Mutations in an antibody Fv modelled against an addiction module antidote protein

The target is an addiction module antidote protein, the antitoxin of a bacterial toxin-antitoxin pair. Its site is largely helical and combines an aromatic, hydrophobic patch with an acidic stretch.

Target sequence: MTSKETFSRYDSADYLKSEQDIVAYLEAVIEEGGDDPVYIAQALGVVARAHNMSQLARDTGMSREGLYKALSEDGNPSFATIVKVAHALGLRLGFKPAA

Starting Fv: VH: DVQLQESGPSLVKPSQTLSLTCSVTGDTITFSRWSWIRKFPGNRLEYMGYVALPPPSGYNPSLKSRISITRDTSKNQYYLDLNSVTTEDTATYYCANLAKAYWGQGTLVTVSA VL: DIVLTQSPATLSVTPGNSVSLSCRASQSVSNKLHWYQQKSHESPRLLIKYASTLESGIPSRFRGRGRGTRFRLSINSVETEDFGMYFCQQRKSSLRTFGGGTKLEIK

In silico complex, binder last:
Amino acid sequence: MTSKETFSRYDSADYLKSEQDIVAYLEAVIEEGGDDPVYIAQALGVVARAHNMSQLARDTGMSREGLYKALSEDGNPSFATIVKVAHALGLRLGFKPAA
Amino acid sequence: DVQLQESGPSLVKPSQTLSLTCSVTGDTITFSRWSWIRKFPGNRLEYMGYVALPPPSGYNPSLKSRISITRDTSKNQYYLDLNSVTTEDTATYYCANLAKAYWGQGTLVTVSA
Amino acid sequence: DIVLTQSPATLSVTPGNSVSLSCRASQSVSNKLHWYQQKSHESPRLLIKYASTLESGIPSRFRGRGRGTRFRLSINSVETEDFGMYFCQQRKSSLRTFGGGTKLEIK
Repeated sequence: MTSKETFSRYDSADYLKSEQDIVAYLEAVIEEGGDDPVYIAQALGVVARAHNMSQLARDTGMSREGLYKALSEDGNPSFATIVKVAHALGLRLGFKPAA
Repeated sequence: DVQLQESGPSLVKPSQTLSLTCSVTGDTITFSRWSWIRKFPGNRLEYMGYVALPPPSGYNPSLKSRISITRDTSKNQYYLDLNSVTTEDTATYYCANLAKAYWGQGTLVTVSA
Repeated sequence: DIVLTQSPATLSVTPGNSVSLSCRASQSVSNKLHWYQQKSHESPRLLIKYASTLESGIPSRFRGRGRGTRFRLSINSVETEDFGMYFCQQRKSSLRTFGGGTKLEIK
């Protein structure tokens, strides 16, 4: 295993069809990597690419290039960006106590 | 309750492929990293790799030429294939989900003629 | 690979006394260091996650400390059920490496 594994883009649409599946996926990513910004950004990127990127860019008020870059492996999106993307995907951000 | 159960042969001959199954009950194997870990005689633990949904799997570089970890979501199972085994592959093999703190009971696999 | 070095390899203790186990990482793992216990013929059991957070159901006599490259697991007033192997594991990289372990045994 290399130290820099990424999720495959081609398989994501098969698993990310419903909002319930999107939430389950994102929760699993957070559970695996905690609050690691790289994991969170990559996961949102996987979800975004499984949907219409042009529509998501319009819904967030971002260019497609900007959205792709923010959600890439090397992206460091602002919290505002994360909120906009979550809302455009039909999600609400929530908090749970650490164990 | 979530249970992970390893199954497969307890004895494998050198040069053969070691094939193990992890059966998961009480949770689904979607959207998480499902791992194989082994413990050698002498109590050293080695992380072998994982399968994830969505793909790809990730493998320990020391094993990358010999290992495959796959899944079947319809059976809620995931699998380990380790090719070209030697006696140095004798170990207790665990399936595990480390993020969820799930571990199987472990299965001892002995590699000998 | 991030190498984790545990010391001592074996620690002998009389029940009731307190002990401390060390784990050193070859590079920073931030707080992404977990501690496991494994007794004979059992699967590993998670004790401490993220360096210092006690897992649900684990007695409060277990305590984790550290950040970066140096971590410690303390057991206050060791009980007879505590004897066994202890492993640290890092989760900074996708390759979740383990330390070589510390055996806690009765003195």

All structures are computed, and effects on binding are inferred from these models rather than measured. Binder residues are labelled HC (heavy chain) or LC (light chain), and unlabelled residues belong to the target. Numbering is sequential along each chain.

Initially, HC Phe31, HC Leu53 and HC Pro54 cover the patch around Tyr15 and Tyr25. Along the acidic stretch, HC Lys100 pairs with Glu31, LC Arg91 and LC Arg96 with Glu32, and LC Lys32 with Asp36. Each candidate is made from and compared with the best design so far, called the working design.

1. HC Tyr50Leu, in CDR-H2, is predicted to impair binding severely. The tyrosine has no consistent target contact, yet the leucine variant cannot be placed reliably. Direct contacts do not explain this, although the ring may support the neighbouring loops.

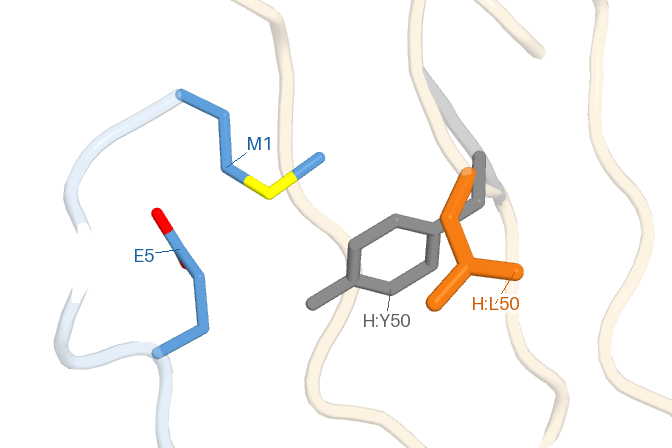
HC Tyr50Leu is overlaid on the working design's pose, with the old side chain gray, the new one orange and target Met1 and Glu5 blue. Each close-up shows one of several predicted models, with close polar atoms joined by dashes; the text follows the consensus of the predictions, so the two can differ.

2. HC Thr30Ile, in CDR-H1, is predicted to be harmless. Isoleucine reaches Tyr15, where threonine has no lasting contact, and the pose shifts. The extra packing brings no clear benefit, and the starting Fv remains the working design.

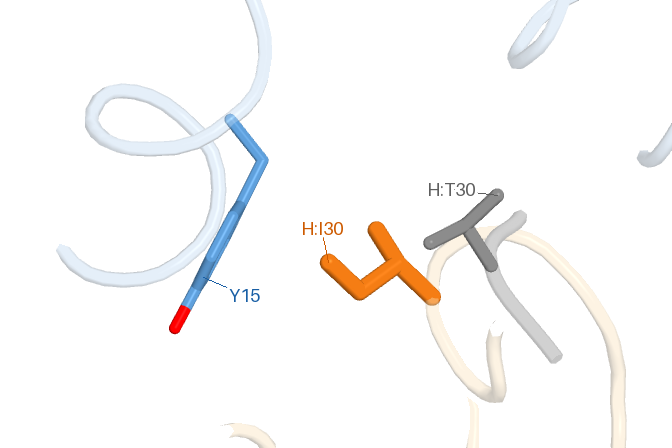
HC Thr30Ile is shown with target Tyr15.

3. HC Ser57Asp, in CDR-H2, is predicted to leave binding essentially unchanged. Neither side chain engages the target steadily, which probably explains the tolerance. HC Arg33 gains a hydrogen bond to Tyr39, but the mutation is not retained.

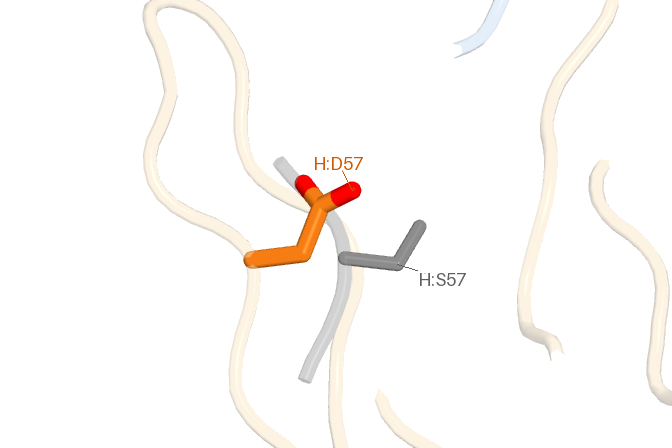
HC Ser57Asp has no target residue near enough to be drawn.

4. Together, HC Thr30Ile, HC Lys100Arg (CDR-H3) and LC Tyr50Phe (CDR-L2) are predicted to improve binding. Isoleucine rests against Tyr15, arginine preserves the Glu31 salt bridge, and phenylalanine only grazes Gly34. As the pose shifts, HC Leu53 gains Leu16 and Tyr25, and HC Thr73 meets Tyr15. HC Pro54 leaves Ser12 and Tyr25, and LC Arg91 loses its hydrogen bond to the Glu32 backbone. No single mutation can be credited, and all three enter the working design.

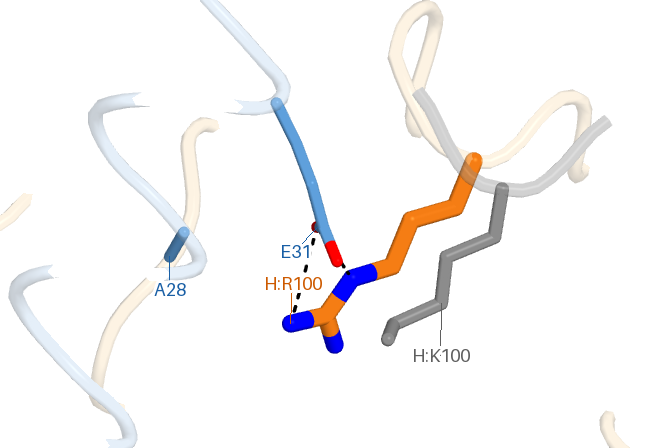
HC Lys100Arg is shown with target Ala28 and Glu31.

5. HC Arg100Phe is predicted to destabilize the complex greatly. Arginine lies against Glu31 and pairs with its carboxylate, whereas phenylalanine yields no dependable pose. This acidic part of the site appears to favor a positive partner.

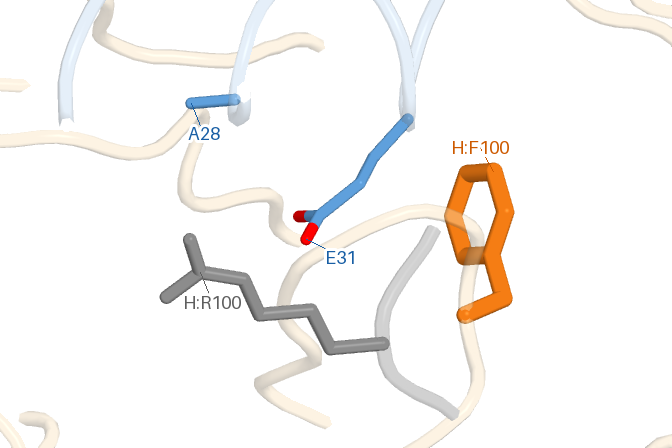
HC Arg100Phe is overlaid on the working design's pose beside target Ala28 and Glu31.

6. In CDR-H1, HC Phe31Leu is predicted to be very harmful. The ring sits among Tyr15, Leu16, Asp21, Ala24 and Tyr25, and no convincing complex emerges with leucine. Hydrophobicity alone seems insufficient, perhaps because this surface needs a broad, flat side chain.

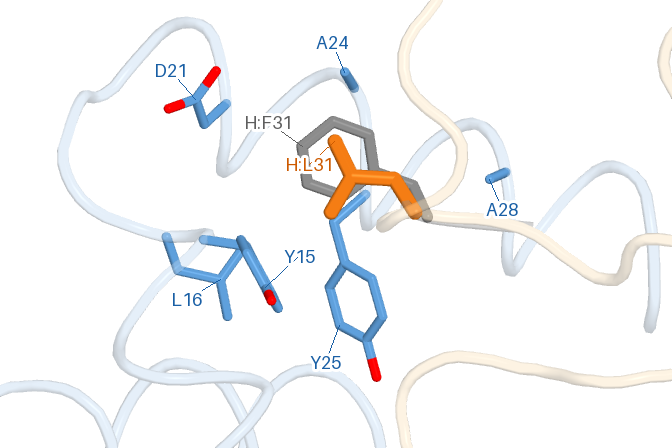
HC Phe31Leu appears among target Tyr15, Leu16, Asp21, Ala24 and Tyr25.

7. HC Ser32Asn, also in CDR-H1, is predicted to impair binding. Serine only brushes Ala28, while asparagine packs against it and forms hydrogen bonds to its backbone and to Glu31. However, the pose shifts, separating HC Phe31 from Asp21 and HC Leu53 from Leu16. The local gains apparently cost a better fit nearby.

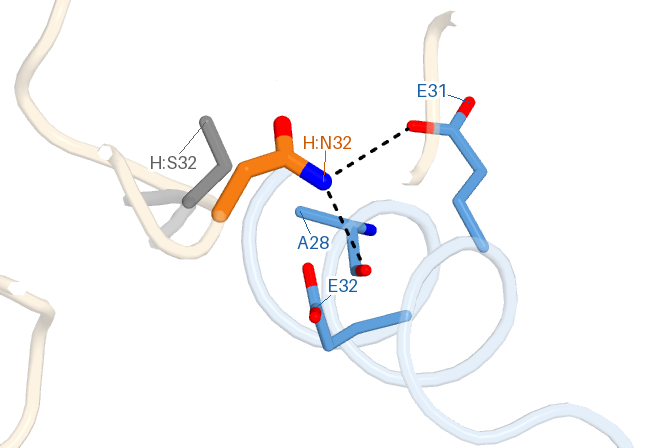
HC Ser32Asn is shown with target Ala28, Glu31 and Glu32.

8. HC Ser32Phe is predicted to impair binding severely. With a bulky ring replacing the serine beside Ala28, the model finds no reliable arrangement. Together with the asparagine result, this suggests that space here is tight.

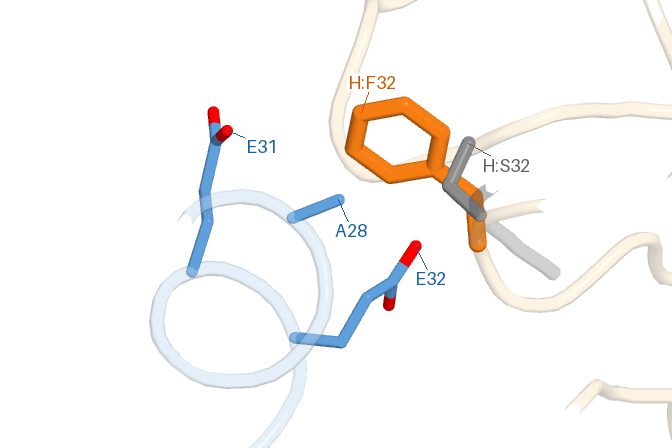
HC Ser32Phe is shown with target Ala28, Glu31 and Glu32.

9. HC Pro54Asp, in CDR-H2, is predicted to stabilize the complex. Both residues contact Val46, but the pose shifts and LC Phe50 settles against Gly33. Aspartate forms no salt bridge in this model, so the benefit may come from freeing the loop of proline's backbone constraint. The mutation is carried forward.

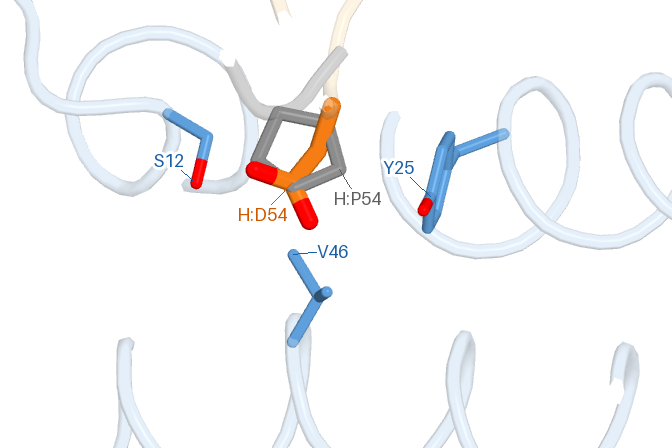
HC Pro54Asp appears beside target Ser12, Tyr25 and Val46.

10. The combination of HC Ser32Thr, HC Leu53Tyr (CDR-H2) and LC Phe50Tyr is predicted to be harmful. Threonine presses more closely on Ala28, and HC Tyr53 adds Val46 but lacks leucine's backbone hydrogen bond to Tyr10. LC Tyr50 only skims Glu31 and Gly34, and LC Lys32 loses its bond to the Gly33 backbone. New salt bridges, from HC Asp54 to Arg9 and LC Arg91 to Glu32, evidently do not compensate. This candidate cannot separate the three effects.

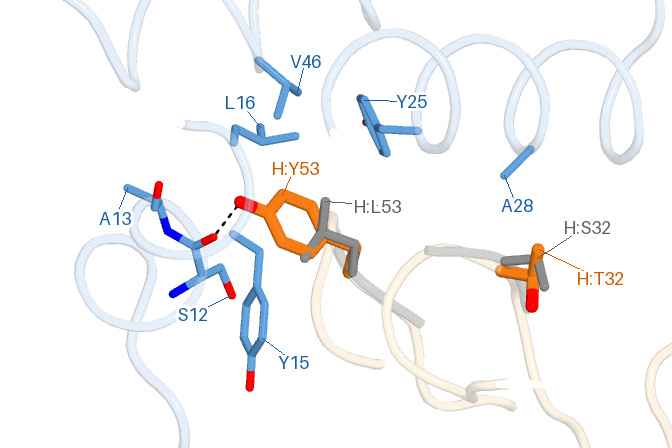
HC Leu53Tyr and HC Ser32Thr are shown with target Ser12, Tyr15, Leu16, Tyr25, Ala28 and Val46.

11. A candidate carrying HC Leu53Tyr, HC Arg100Ala and LC Asn31Ala (CDR-L1) is predicted to destabilize the complex. Tyrosine trades the Tyr10 hydrogen bond for one to the Ser12 backbone, and HC Ala100 gives up the Glu31 salt bridge. LC position 31 makes no steady contact either way. In the shifted pose, LC Arg91 gains bonds to Glu32 while LC Lys32 releases Gly33. Either HC mutation could plausibly account for the decline.

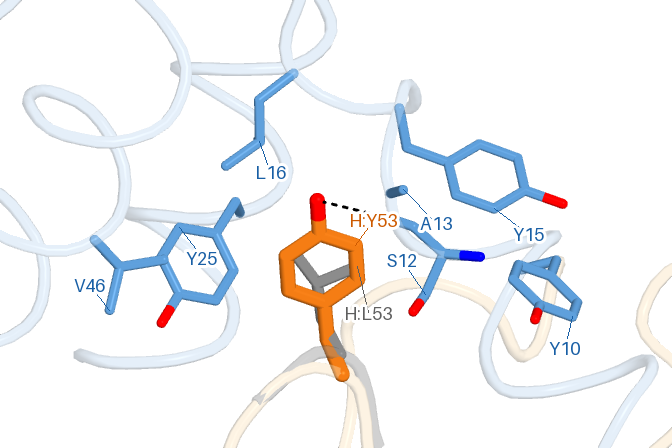
HC Leu53Tyr appears among target Tyr10, Ser12, Tyr15, Leu16, Tyr25 and Val46.

12. On its own, HC Leu53Tyr is predicted to impair binding. The ring keeps Tyr15, Leu16 and Tyr25 and reaches Val46, but the pose moves, and both the Ser12 contact and the backbone bond to Tyr10 disappear. Tyrosine is probably too large to sit as leucine does.

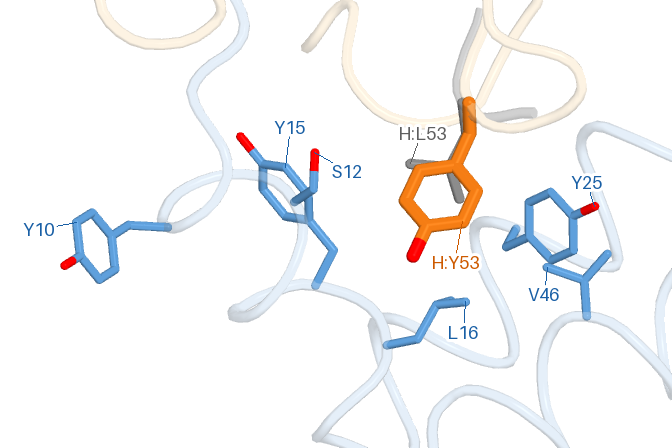
HC Leu53Tyr is shown with target Tyr10, Ser12, Tyr15, Leu16, Tyr25 and Val46.

13. Combining HC Phe31Leu, HC Arg100Phe and LC Arg96Asn (CDR-L3) is predicted to be very harmful. Leucine no longer reaches Ala24, and phenylalanine lies against Ala28 and Glu31 without a salt bridge. Asparagine gives up the salt bridge to Glu32, which also loses contact with HC Arg33. Each HC mutation is strongly unfavorable alone in an earlier candidate, so the LC contribution is uncertain.

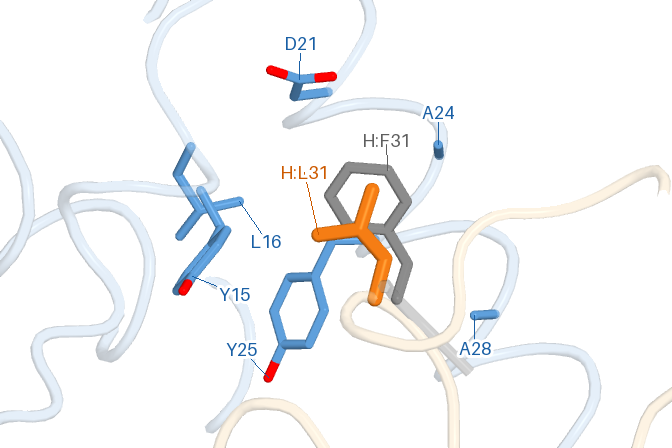
HC Phe31Leu is shown with target Tyr15, Asp21, Ala24 and Tyr25.

14. LC Arg96Tyr is predicted to be helpful. A hydrogen bond to Glu32 replaces the salt bridge, and framework residue HC Arg71 gains a hydrogen bond to Tyr10. With HC Arg33 already beside Glu32, a neutral donor may suit this spot better than another positive charge. The mutation joins the working design.

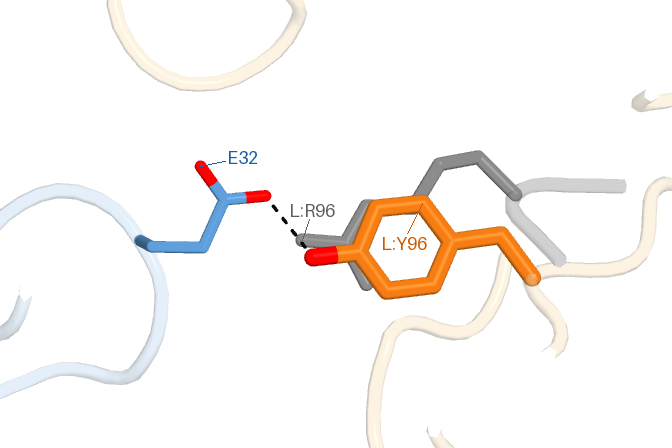
LC Arg96Tyr appears beside target Glu32.

15. Jointly, HC Phe31Arg, LC Lys92Arg (CDR-L3) and LC Tyr96Ser are predicted to impair binding. HC Arg31 retains the packing against Asp21, Ala24 and Tyr25, adding a salt bridge to Asp21 and a hydrogen bond to the Tyr15 backbone. LC Arg92 keeps its backbone bond to Tyr39. Serine loses the bond to Glu32, though LC Arg91 now pairs with that residue. Losing either aromatic side chain may outweigh the added polar contacts.

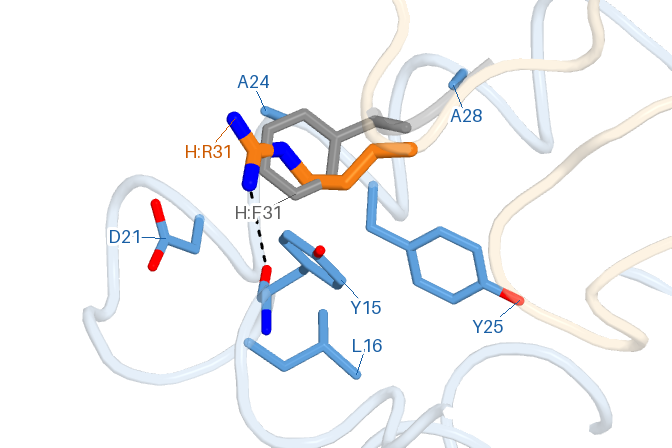
HC Phe31Arg is shown with target Tyr15, Asp21, Ala24 and Tyr25.

16. HC Pro56Ser, in CDR-H2, is predicted to destabilize the complex. Proline nestles against Phe7 and Tyr10, whereas serine holds neither. Tyr10 also loses its hydrogen bonds with HC Leu53 and HC Arg71, although new contacts form at Tyr15 and Leu16. Proline likely supplies both a nonpolar face for the aromatic rings and a suitable loop shape.

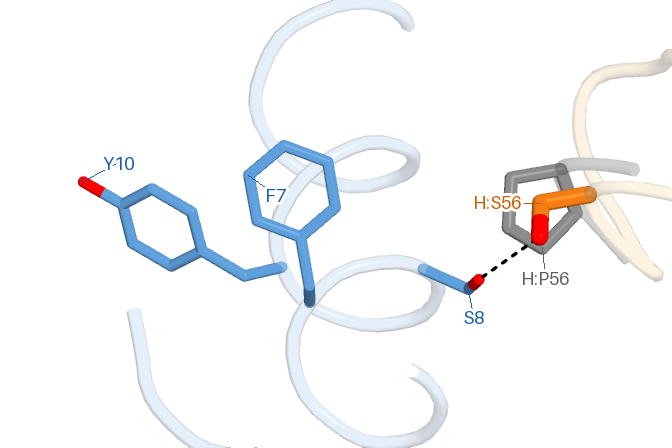
HC Pro56Ser appears beside target Phe7, Ser8 and Tyr10.

17. HC Leu53Asn is predicted to impair binding severely. Leucine fits among Ser12, Tyr15, Leu16 and Tyr25, while the asparagine variant has no trustworthy pose. The two are similar in size, which suggests that a polar amide is poorly tolerated in this largely hydrophobic patch.

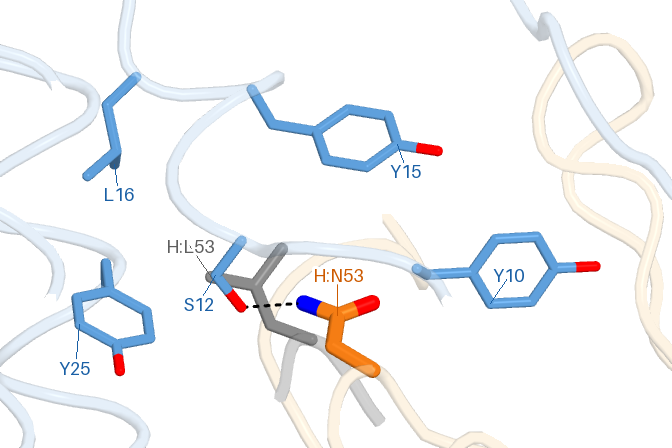
HC Leu53Asn is shown with target Tyr10, Ser12, Tyr15, Leu16 and Tyr25.

18. HC Arg33Ile, in CDR-H1, is predicted to be very harmful. Isoleucine still touches Glu32, but the bonds from HC Leu53 and HC Arg71 to Tyr10 vanish. Gains elsewhere, including an LC Arg91 salt bridge to Glu32, do not make up the difference. Losing a positive charge near the acidic stretch may matter, though the local contacts do not establish this.

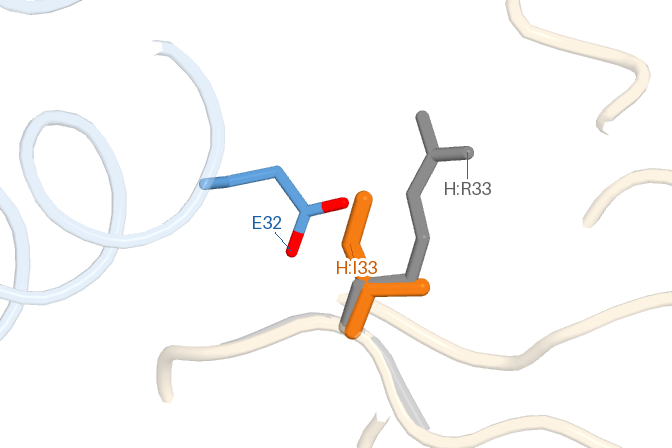
HC Arg33Ile appears beside target Glu32.

The best design is candidate 14, which carries HC Thr30Ile, HC Pro54Asp, HC Lys100Arg, LC Tyr50Phe and LC Arg96Tyr. Its interface is modelled with confidence, and it is predicted to bind far better than the starting Fv.

Final Fv: VH: DVQLQESGPSLVKPSQTLSLTCSVTGDTIIFSRWSWIRKFPGNRLEYMGYVALDPPSGYNPSLKSRISITRDTSKNQYYLDLNSVTTEDTATYYCANLARAYWGQGTLVTVSA VL: DIVLTQSPATLSVTPGNSVSLSCRASQSVSNKLHWYQQKSHESPRLLIKFASTLESGIPSRFRGRGRGTRFRLSINSVETEDFGMYFCQQRKSSLYTFGGGTKLEIK

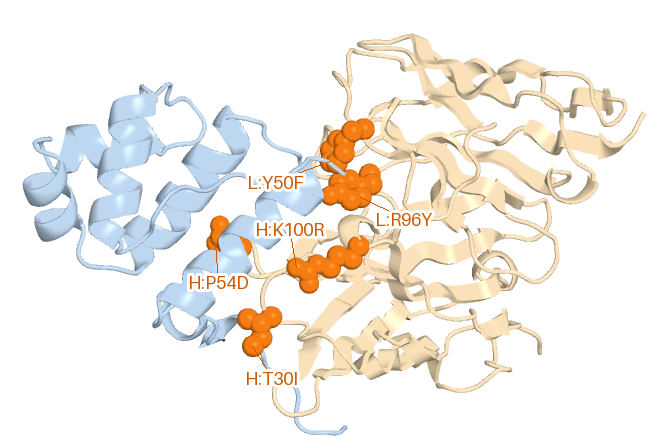
The final complex shows the target in pale blue and the binder in pale orange, with side chains that differ from the start as orange spheres.

On the target's hydrophobic patch, the predictions favor closely fitted nonpolar side chains: aromatic HC Phe31 against Ala24 and Tyr25, aliphatic HC Leu53 among Tyr15, Leu16 and Tyr25, and HC Pro56 against Phe7 and Tyr10. Along the acidic stretch, they favor a positive residue at HC position 100 for Glu31, with HC Arg33 and the neutral donor LC Tyr96 at Glu32. They also prefer a small serine at HC position 32, aspartate over proline at HC position 54, and tyrosine over leucine at HC position 50.

The predictions argue against enlarging HC Ser32, making HC Leu53 bulkier or polar, removing the charge of HC Arg33 or HC Arg100, and disturbing the hydrogen bonds to Tyr10. Added contacts are not expected to help when they displace the existing fit.